Engineer: This site on sarcosine oxidase subunit gamma, from Alphaproteobacteria, mixes positive charges, exposed backbone and nonpolar patches. How does a 92-residue minibinder make up for the water it displaces from such a surface?

The target sequence is MSNAVTALNGANYQGLATIADQGLTGMITLRGDLASAGIKAAVKSVTDLDVPAQRQALMGKGTAALWMSPDELLLLCPYAEVNTRIAGIEAALKGHHFLAVNVSDARTFLRISGSGAREVLAKLCPVDLSPEAFTPGMFRRTRMAQVPAAFWLDETGTFHLICFRSVADYAFELLKVSAQPGGEVGLYA

The starting binder is GKTTYIVSLYDEDEEEVYEKELELDKDDDDKAFKIVIKELRKAYKKLLKKYKIEILAVYVPLNFSAERFKRLVKYVKKQKDLPGAQVHYTDN

Structure prediction before any mutation:
């Protein structure tokens, strides 16, 4: 794809946590009745996952399903397959009330990993990120300083964060500032 | 100099239901922390009647030193009537 690049173009910073651009990712906004058999089948066909519950993220092999609101999911898949998978959703949901939109090029997708990852996010986002309160598979929409962000924790202890492409540089710089050595505050020690 | 603090409350749907900015003397953190907590407590008691408040937040600027941040976190945790109150950085 001659013009497809992420806003951060593979940016990587290693500090108290590692913050890295995860690259081009297919992303589909899917709106509809999340309890319906049609939406469940569509999500399964795109991601091989069930519909996540409130504040849950499910991850598969190169895929994810994220609960955004009572009638909205964000589905992740390989970037090159996104339009084919949307066509599959449209075929499966023909005659039903739904919306499936490719938002891949409107988002930035970051990984925050390492032993300091939890604290780096906790210093920026009004979410209780204590290990007791925020466990693998949990998902939150929140603000990160001045911008909306969404993140979840996977089974390896890595956080995944999505924000709008238009604020990618701002989001990356905030995370870098929070991850600078000497900025440890020991929130969960 | 002055430090800008922001006091915010969020409901169970992550919607901000209160926000107030306080510019306080950077040379007397003990006094500033008391004023910030007084404002947070007042807002919480008032809005708890109408909203299910999930998050009580105090924001400090990015240049707030890690040591000042730790002291504020410790002070906030001592406030038993402010359940789950948190401290965060934000830019100005």
């Amino acid at each position: 794809m001659s013009n497809a690049v992420t806003a951060l173009n593979g940016a990587n910073y290693q500090g108290l946590a590692t913050i890295a651009d995860q690259g081009l990712t297919g992303m589909i906004t899917l709106r509809g009745d999340l309890a319906s058999a049609g939406i469940k089948a569509a999500v399964k066909s795109v991601t091989d996952l069930d519909v996540p519950a409130q504040r849950q993220a499910l991850m598969g092999k190169g895929t994810a399903a994220l609960w955004m609101s009572p009638d909205e999911l964000l589905l992740l898949c390989p970037y090159a397959e996104v339009n084919t998978r949307i066509a599959g959703i449209e075929a499966a949901l023909k005659g039903h009330h739904f919306l499936a939109v490719n938002v891949s090029d409107a988002r930035t997708f970051l990984r925050i990993s390492g032993s300091g990852a939890r604290e780096v996010l906790a210093k920026l986002c009004p979410v209780d990120l204590s290990p007791e309160a925020f466990t693998p598979g949990m998902f939150r929409r929140t603000r990160m300083a001045q911008v909306p962000a969404a993140f979840w924790l996977d089974e390896t202890g890595t956080f995944h964060l999505i924000c709008f492409r238009s604020v990618a540089d701002y989001a990356f710089e905030l995370l870098k500032v929070s991850a600078q050595p000497g900025g440890e505050v020991g929130l969960y020690a | 100099g002055k430090t800008t603090y922001i006091v915010s409350l969020y409901d169970e749907d992550e919607e901000e239901v209160y926000e107030k900015e306080l510019e306080l003397d950077k040379d007397d953190d003990d006094k500033a922390f008391k004023i910030v907590i007084k404002e947070l407590r007042k807002a919480y008691k008032k809005l708890l009647k109408k909203y299910k408040i999930e998050i009580l937040a105090v924001y400090v600027p990015l240049n707030f030193s890690a040591e000042r941040f730790k002291r504020l976190v410790k002070y906030v945790k001592k406030q038993k009537d402010l359940p789950g109150a948190q401290v965060h950085y934000t830019d100005n």

Analyst: All structures and binding changes here come from computational predictions, not measurements. At the start, binder glutamates pair with target Arg55 and Arg143, the binder's fourth strand hydrogen-bonds to target backbone between Ala122 and Val127, and its second helix rests against target Val185 and Leu187. Arg55 and all residues numbered above 100 are the target's; the others are the binder's.

Engineer: Rate p.Glu54Gly with p.Asp91Glu: helps, hurts, or neutral?

Analyst: It hurts predicted binding, so the start remains the parent. Gly54 cannot keep the salt bridge to target Arg55. Glu91 still lies against target Tyr170, with hydrogen bonding now through backbone. Either mutation could be responsible.

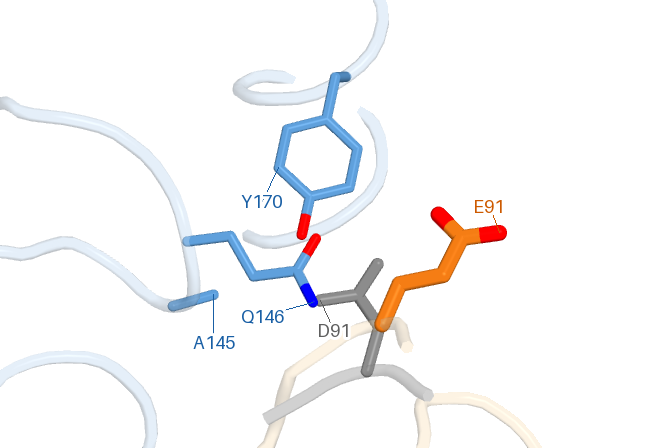
Mutation p.Asp91Glu, with the old side chain gray, the new one orange, and target Ala145, Gln146 and Tyr170 blue. Here and below, any dashes link polar atoms that lie close in one sampled model; a bond that most other predictions lack is treated as absent in the text.

Engineer: Does p.Phe69Trp with p.Tyr89Ile leave binding better or worse than the parent's?

Analyst: Far worse, as modelled. In the parent, both rings touch target Lys123, and Phe69 also meets Val185. Tryptophan might crowd that space, but the mutant cannot be placed reliably, so its contacts are unknown.

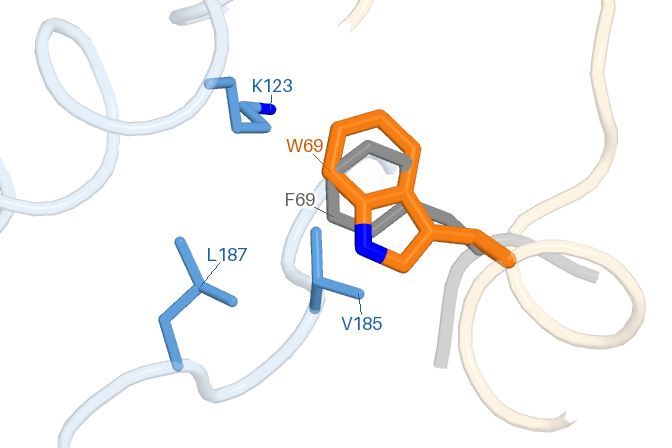
Mutation p.Phe69Trp with target Lys123, Val185 and Leu187.

Engineer: Summarise the consequence of p.Val73Ile with p.Tyr89Phe.

Analyst: Greatly reduced binding is predicted. Ile73, in the second helix, still touches target Leu187, and Phe89 keeps its backbone hydrogen bond and packing with Lys123. These contacts don't explain the drop.

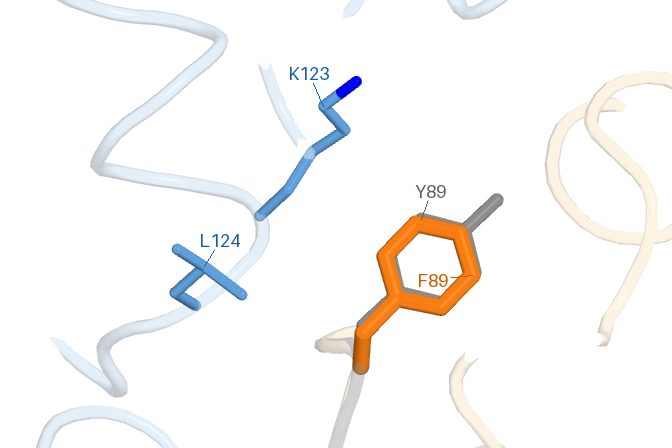
Mutation p.Tyr89Phe with target Lys123 and Leu124.

Engineer: Report the expected outcome of p.Glu54Gln with p.Gln86Ala.

Analyst: Likely impaired relative to the parent. Gln54 keeps glutamate's size but loses the charge and the bridge to target Arg55, while Ala86 gives up a hydrogen bond to the Val127 backbone. Both polar links may matter.

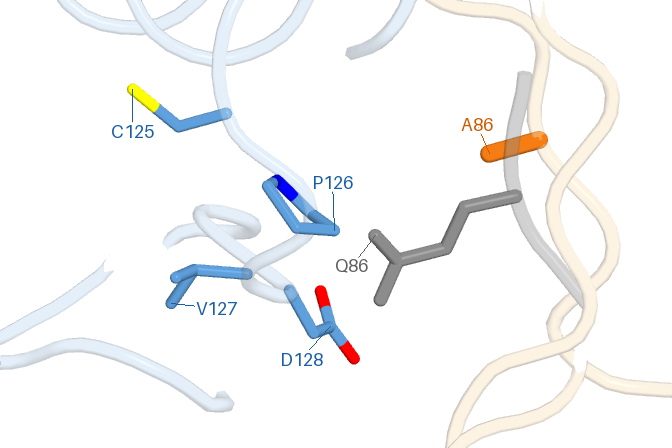
Mutation p.Gln86Ala with target Cys125 through Asp128.

Engineer: Does p.Tyr10Gln with p.His88Arg retain, exceed, or fall short of the parent's binding?

Analyst: It is predicted to fall far short. The parent's Tyr10 lies against target Pro126 and Arg143, and His88 hydrogen-bonds to the backbone of Ala122 and Cys125. Arginine may be too long there, though no dependable bound arrangement emerges to show it.

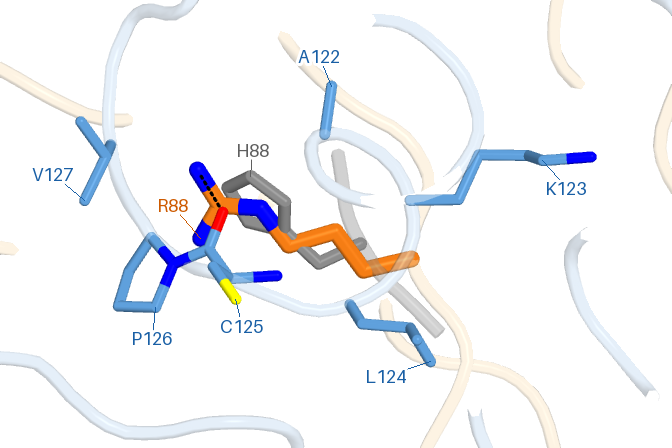
Mutation p.His88Arg with target Ala122 through Val127.

Engineer: How do you rate p.Glu14Asp with p.Tyr59Phe?

Analyst: It helps predicted binding and becomes the parent. Glu14 pairs only with target Arg55, whereas the shorter Asp14 bridges from its loop to Arg140 too. In the third strand, Tyr59 only grazes target Pro126 and Arg143, while Phe59, lacking the hydroxyl, settles against both. Charge pairing, closer packing or both could account for the gain.

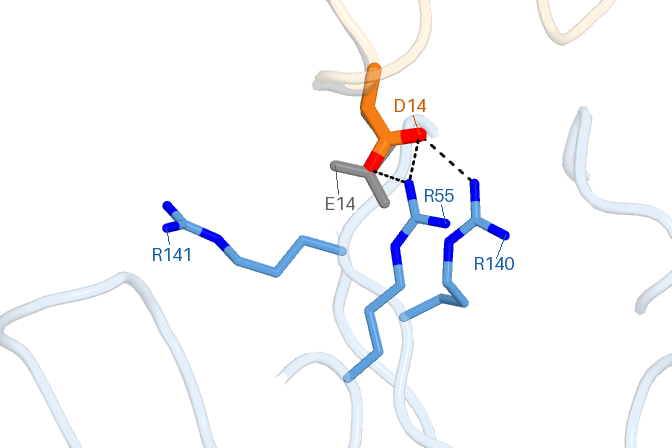
Mutation p.Glu14Asp with target Arg55, Arg140 and Arg141.

Engineer: Is binding better or worse with p.Asp14Val and p.Asp91Thr?

Analyst: Far worse, by prediction. Val14 trades both salt bridges for contact with target Thr142. Thr91 preserves the hydrogen bonds to Gln146 and Tyr170, which casts suspicion on position 14, although both mutations remove a negative charge.

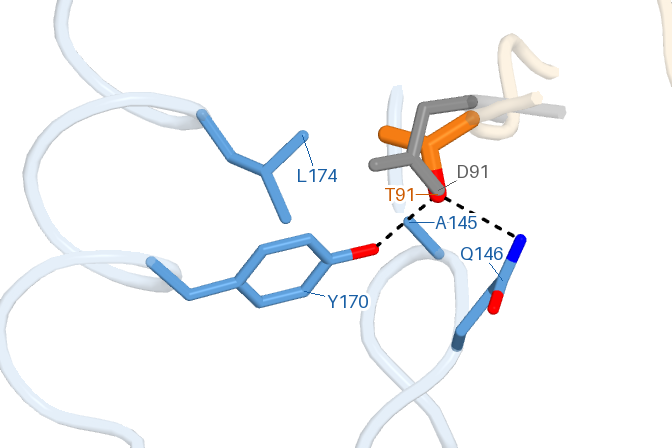
Mutation p.Asp91Thr with target Gln146, Tyr170 and Leu174.

Engineer: Summarise what p.Asp14Glu with p.Ala66Ser does.

Analyst: It reduces computed binding. Glu14 holds both arginines here. Ser66, in the second helix, replaces packing against target Gly183 with a hydrogen bond to the Gly182 backbone, and Gln86 loses its bond to Val127. Perhaps the new bond doesn't repay stripping water from the hydroxyl.

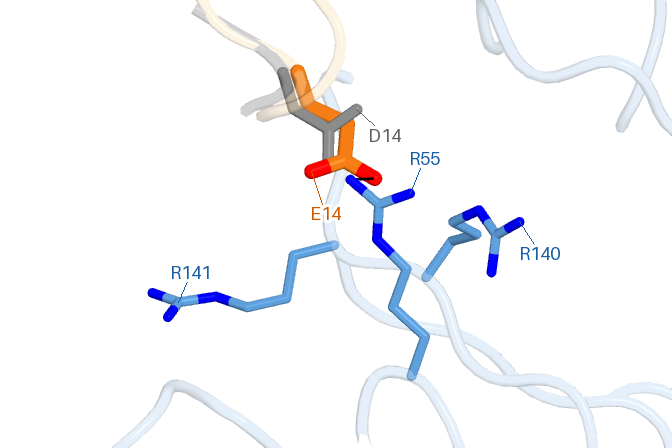
Mutation p.Asp14Glu with target Arg55, Arg140 and Arg141.

Engineer: What is expected of p.Phe59Glu with p.His88Val?

Analyst: Binding is likely impaired. Glu59 gains a salt bridge to target Arg143 but sacrifices the ring's packing. Val88 touches target Lys123 through Cys125, yet its side chain cannot hydrogen-bond to their backbone. The new contacts apparently don't compensate for the old.

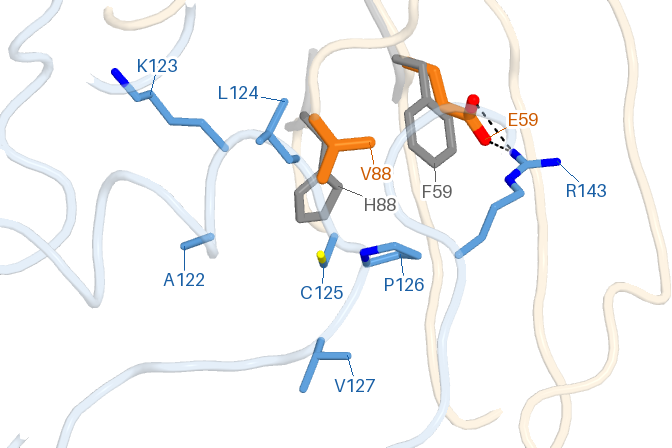
Mutations p.His88Val and p.Phe59Glu with target Ala122 through Val127 and Arg143.

Engineer: Determine whether p.His88Asn with p.Tyr89Leu retains, exceeds, or falls short of the parent's binding.

Analyst: It exceeds it in the prediction, and both mutations carry forward. The smaller Asn88 keeps the hydrogen bonds to target Ala122 and Cys125, and Leu89 keeps the backbone pairing and packing with Lys123. Elsewhere, binder Ile55, Leu62 and Phe69 gain contact with target Val127, Val177 and Lys123, respectively. A slimmer fourth strand may let the surfaces fit more closely, though neither mutation can be credited alone.

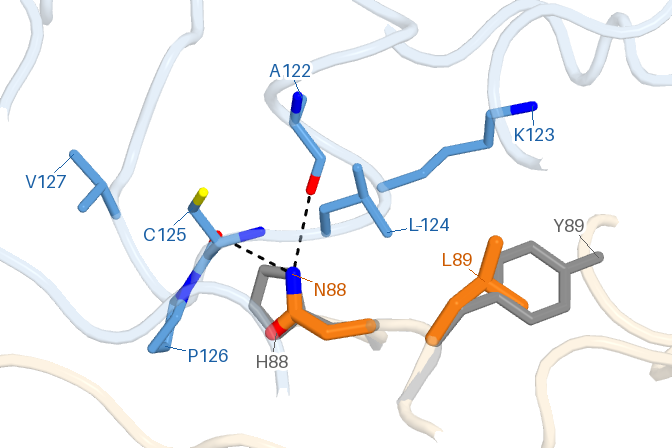
Mutations p.His88Asn and p.Tyr89Leu with target Ala122 through Val127.

Engineer: Rate p.Tyr10Phe with p.Asp14Glu.

Analyst: Neutral, as computed, so the parent stays. Phe10, in the first strand, covers target Pro126 as tyrosine does, and Glu14 keeps both salt bridges. The hydroxyl looks dispensable.

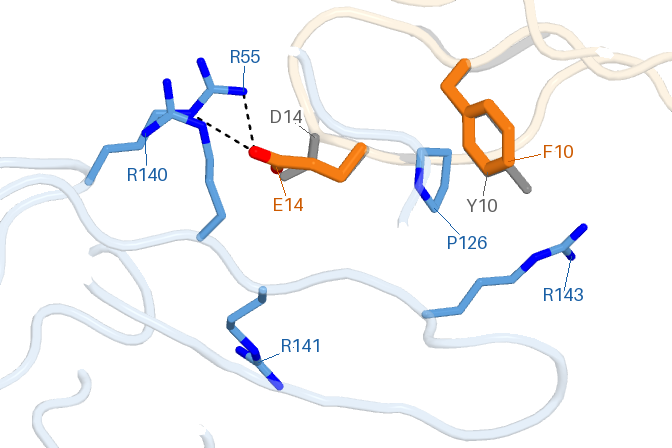
Mutations p.Asp14Glu and p.Tyr10Phe with target Arg55, Pro126, Arg140 and Arg143.

Engineer: Tell me whether p.Ile55Phe with p.Leu89Glu binds better or worse than the parent.

Analyst: Far worse, the prediction says. Binder Phe55, in the third strand, keeps target Val127 but loses Pro126. Glu89 retains the backbone bond to target Lys123 but stops packing against it and forms no salt bridge. That lysine may serve mainly as a hydrocarbon surface, though the bulky Phe55 could also spoil the fit.

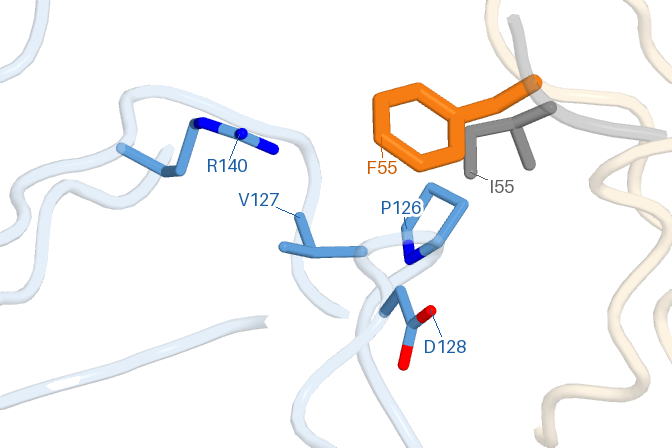
Mutation p.Ile55Phe with target Pro126, Val127, Asp128 and Arg140.

Engineer: Summarise the effect of p.Tyr10Phe with p.Ala57Ser.

Analyst: Predicted binding is essentially unaltered, and neither is kept. Phe10 touches target Arg143 as well as Pro126. Position 57, in the third strand, only brushes Pro126 either way, which may be why a small polar group is tolerated.

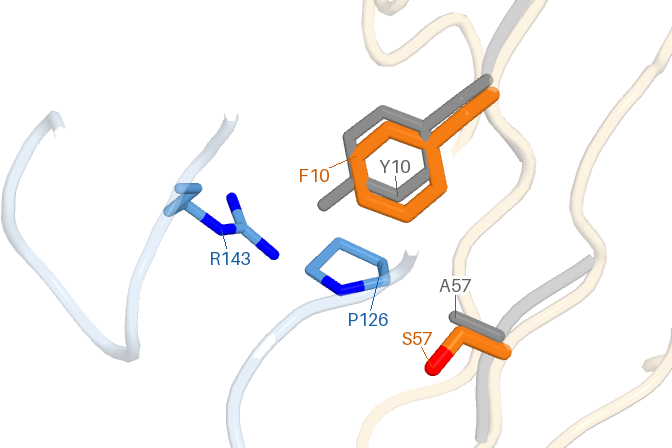
Mutations p.Tyr10Phe and p.Ala57Ser with target Pro126 and Arg143.

Engineer: Report the expected outcome of p.Asp14Glu with p.Leu47Glu.

Analyst: Likely comparable to the parent, which stays. Glu14 still pairs with both target arginines, and position 47, in the first helix, has no lasting target contact before or after.

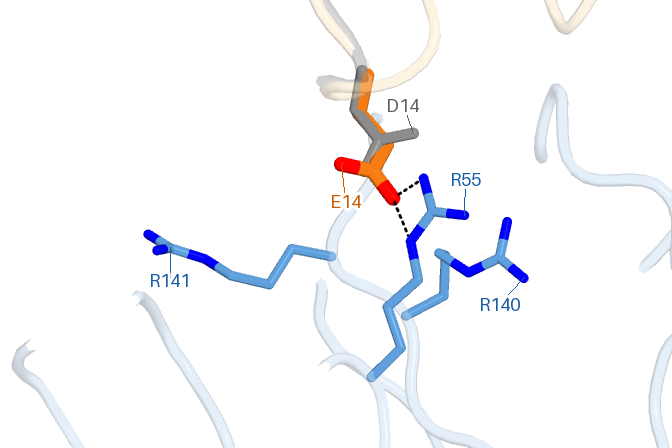
Mutation p.Asp14Glu with target Arg55, Arg140 and Arg141.

Engineer: Does p.Asp14Glu with p.Asp30Lys retain, exceed, or fall short of the parent's binding?

Analyst: It retains it, as modelled, without replacing the parent. The charge reversal in the first helix lies off the interface. Glu14 now pairs with target Arg55 alone, while binder Ile55 gains contact with Asp128, so the Arg140 bridge may not be essential.

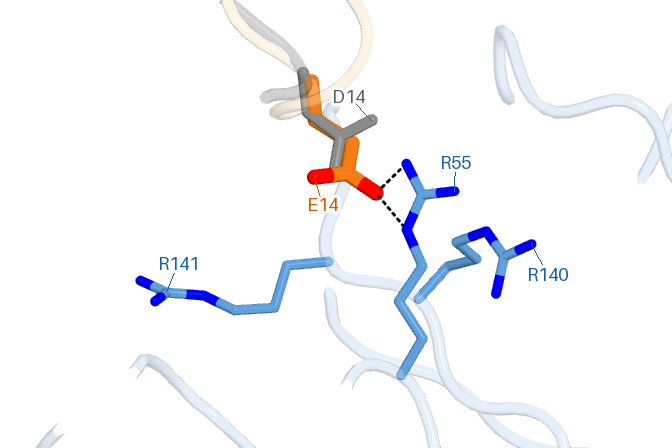
Mutation p.Asp14Glu with target Arg55, Arg140 and Arg141.

Engineer: Does p.Asp14Glu with p.Val73Ala help, hurt, or neither?

Analyst: It is neutral in the prediction, and the parent stands. Glu14 again bridges only to target Arg55, and Ala73 scarcely reaches Leu187. Valine's fuller contact there seems to add little.

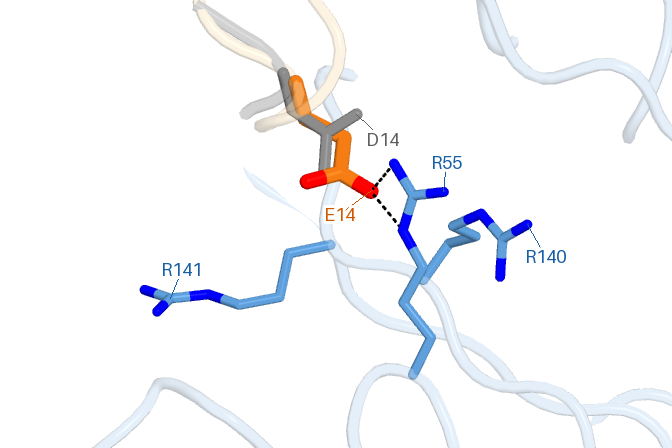
Mutation p.Asp14Glu with target Arg55, Arg140 and Arg141.

Engineer: Is p.Ile55Met with p.Asp91Leu better or worse than the parent?

Analyst: Far worse in predicted binding. Met55 still touches target Pro126 and Val127. Leu91 rests against Tyr170 and Leu174 but forfeits the hydrogen bonds to Gln146 and Tyr170, and binder Gln86 loses its contacts with Cys125 and Pro126. Nonpolar contact probably cannot replace those bonds, though methionine's flexibility may cost something too.

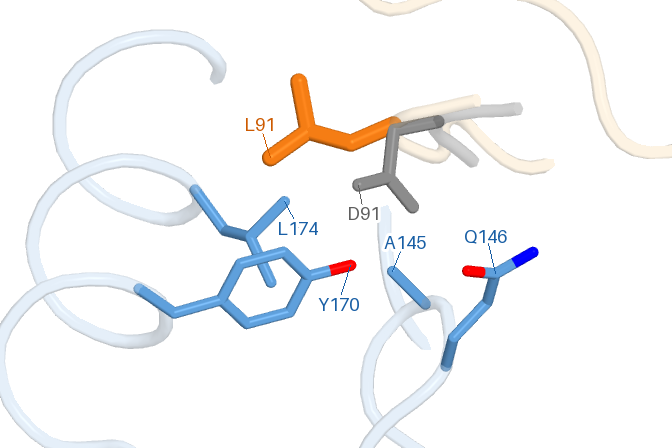
Mutation p.Asp91Leu with target Gln146, Tyr170 and Leu174.

Engineer: Which design is best overall?

Analyst: The one carrying p.Glu14Asp, p.Tyr59Phe, p.His88Asn and p.Tyr89Leu. It is predicted to bind far better than the start, with a confidently modelled interface.

Its sequence is GKTTYIVSLYDEDDEEVYEKELELDKDDDDKAFKIVIKELRKAYKKLLKKYKIEILAVFVPLNFSAERFKRLVKYVKKQKDLPGAQVNLTDN

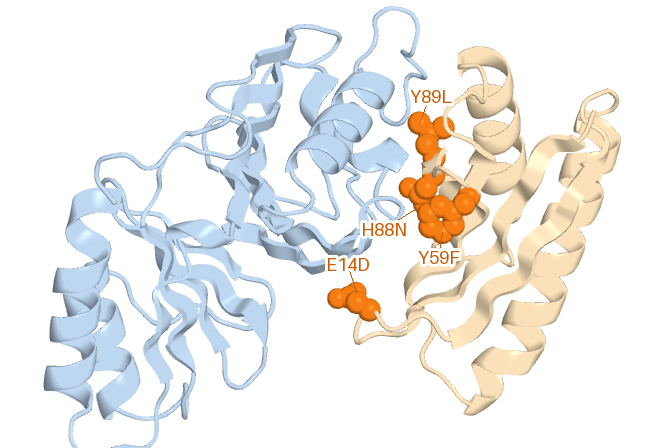
The final complex, with the target pale blue, the binder pale orange, and side chains that differ from the start as orange spheres.

Engineer: What does this target want from a binder?

Analyst: The predictions favor a fourth strand that satisfies exposed target backbone, using polar Gln86 and compact Asn88, with aliphatic Leu89 against target Lys123. Just beyond, they favor Asp91 hydrogen-bonding to target Gln146 and Tyr170. Around target Pro126, they favor nonpolar cover from Ile55, Phe59 and either tyrosine or phenylalanine at binder position 10. Facing target Arg55, they favor acids at binder positions 14 and 54, with aspartate and glutamate looking interchangeable at 14 in the final design.

Because the mutations come in pairs, blame is tentative. Still, the predictions disfavor removing those acids, replacing Asp91 or Ile55, putting nonpolar side chains at 86 or 88, introducing charge at 59, 88 or 89, and enlarging second-helix residues 66, 69 or 73.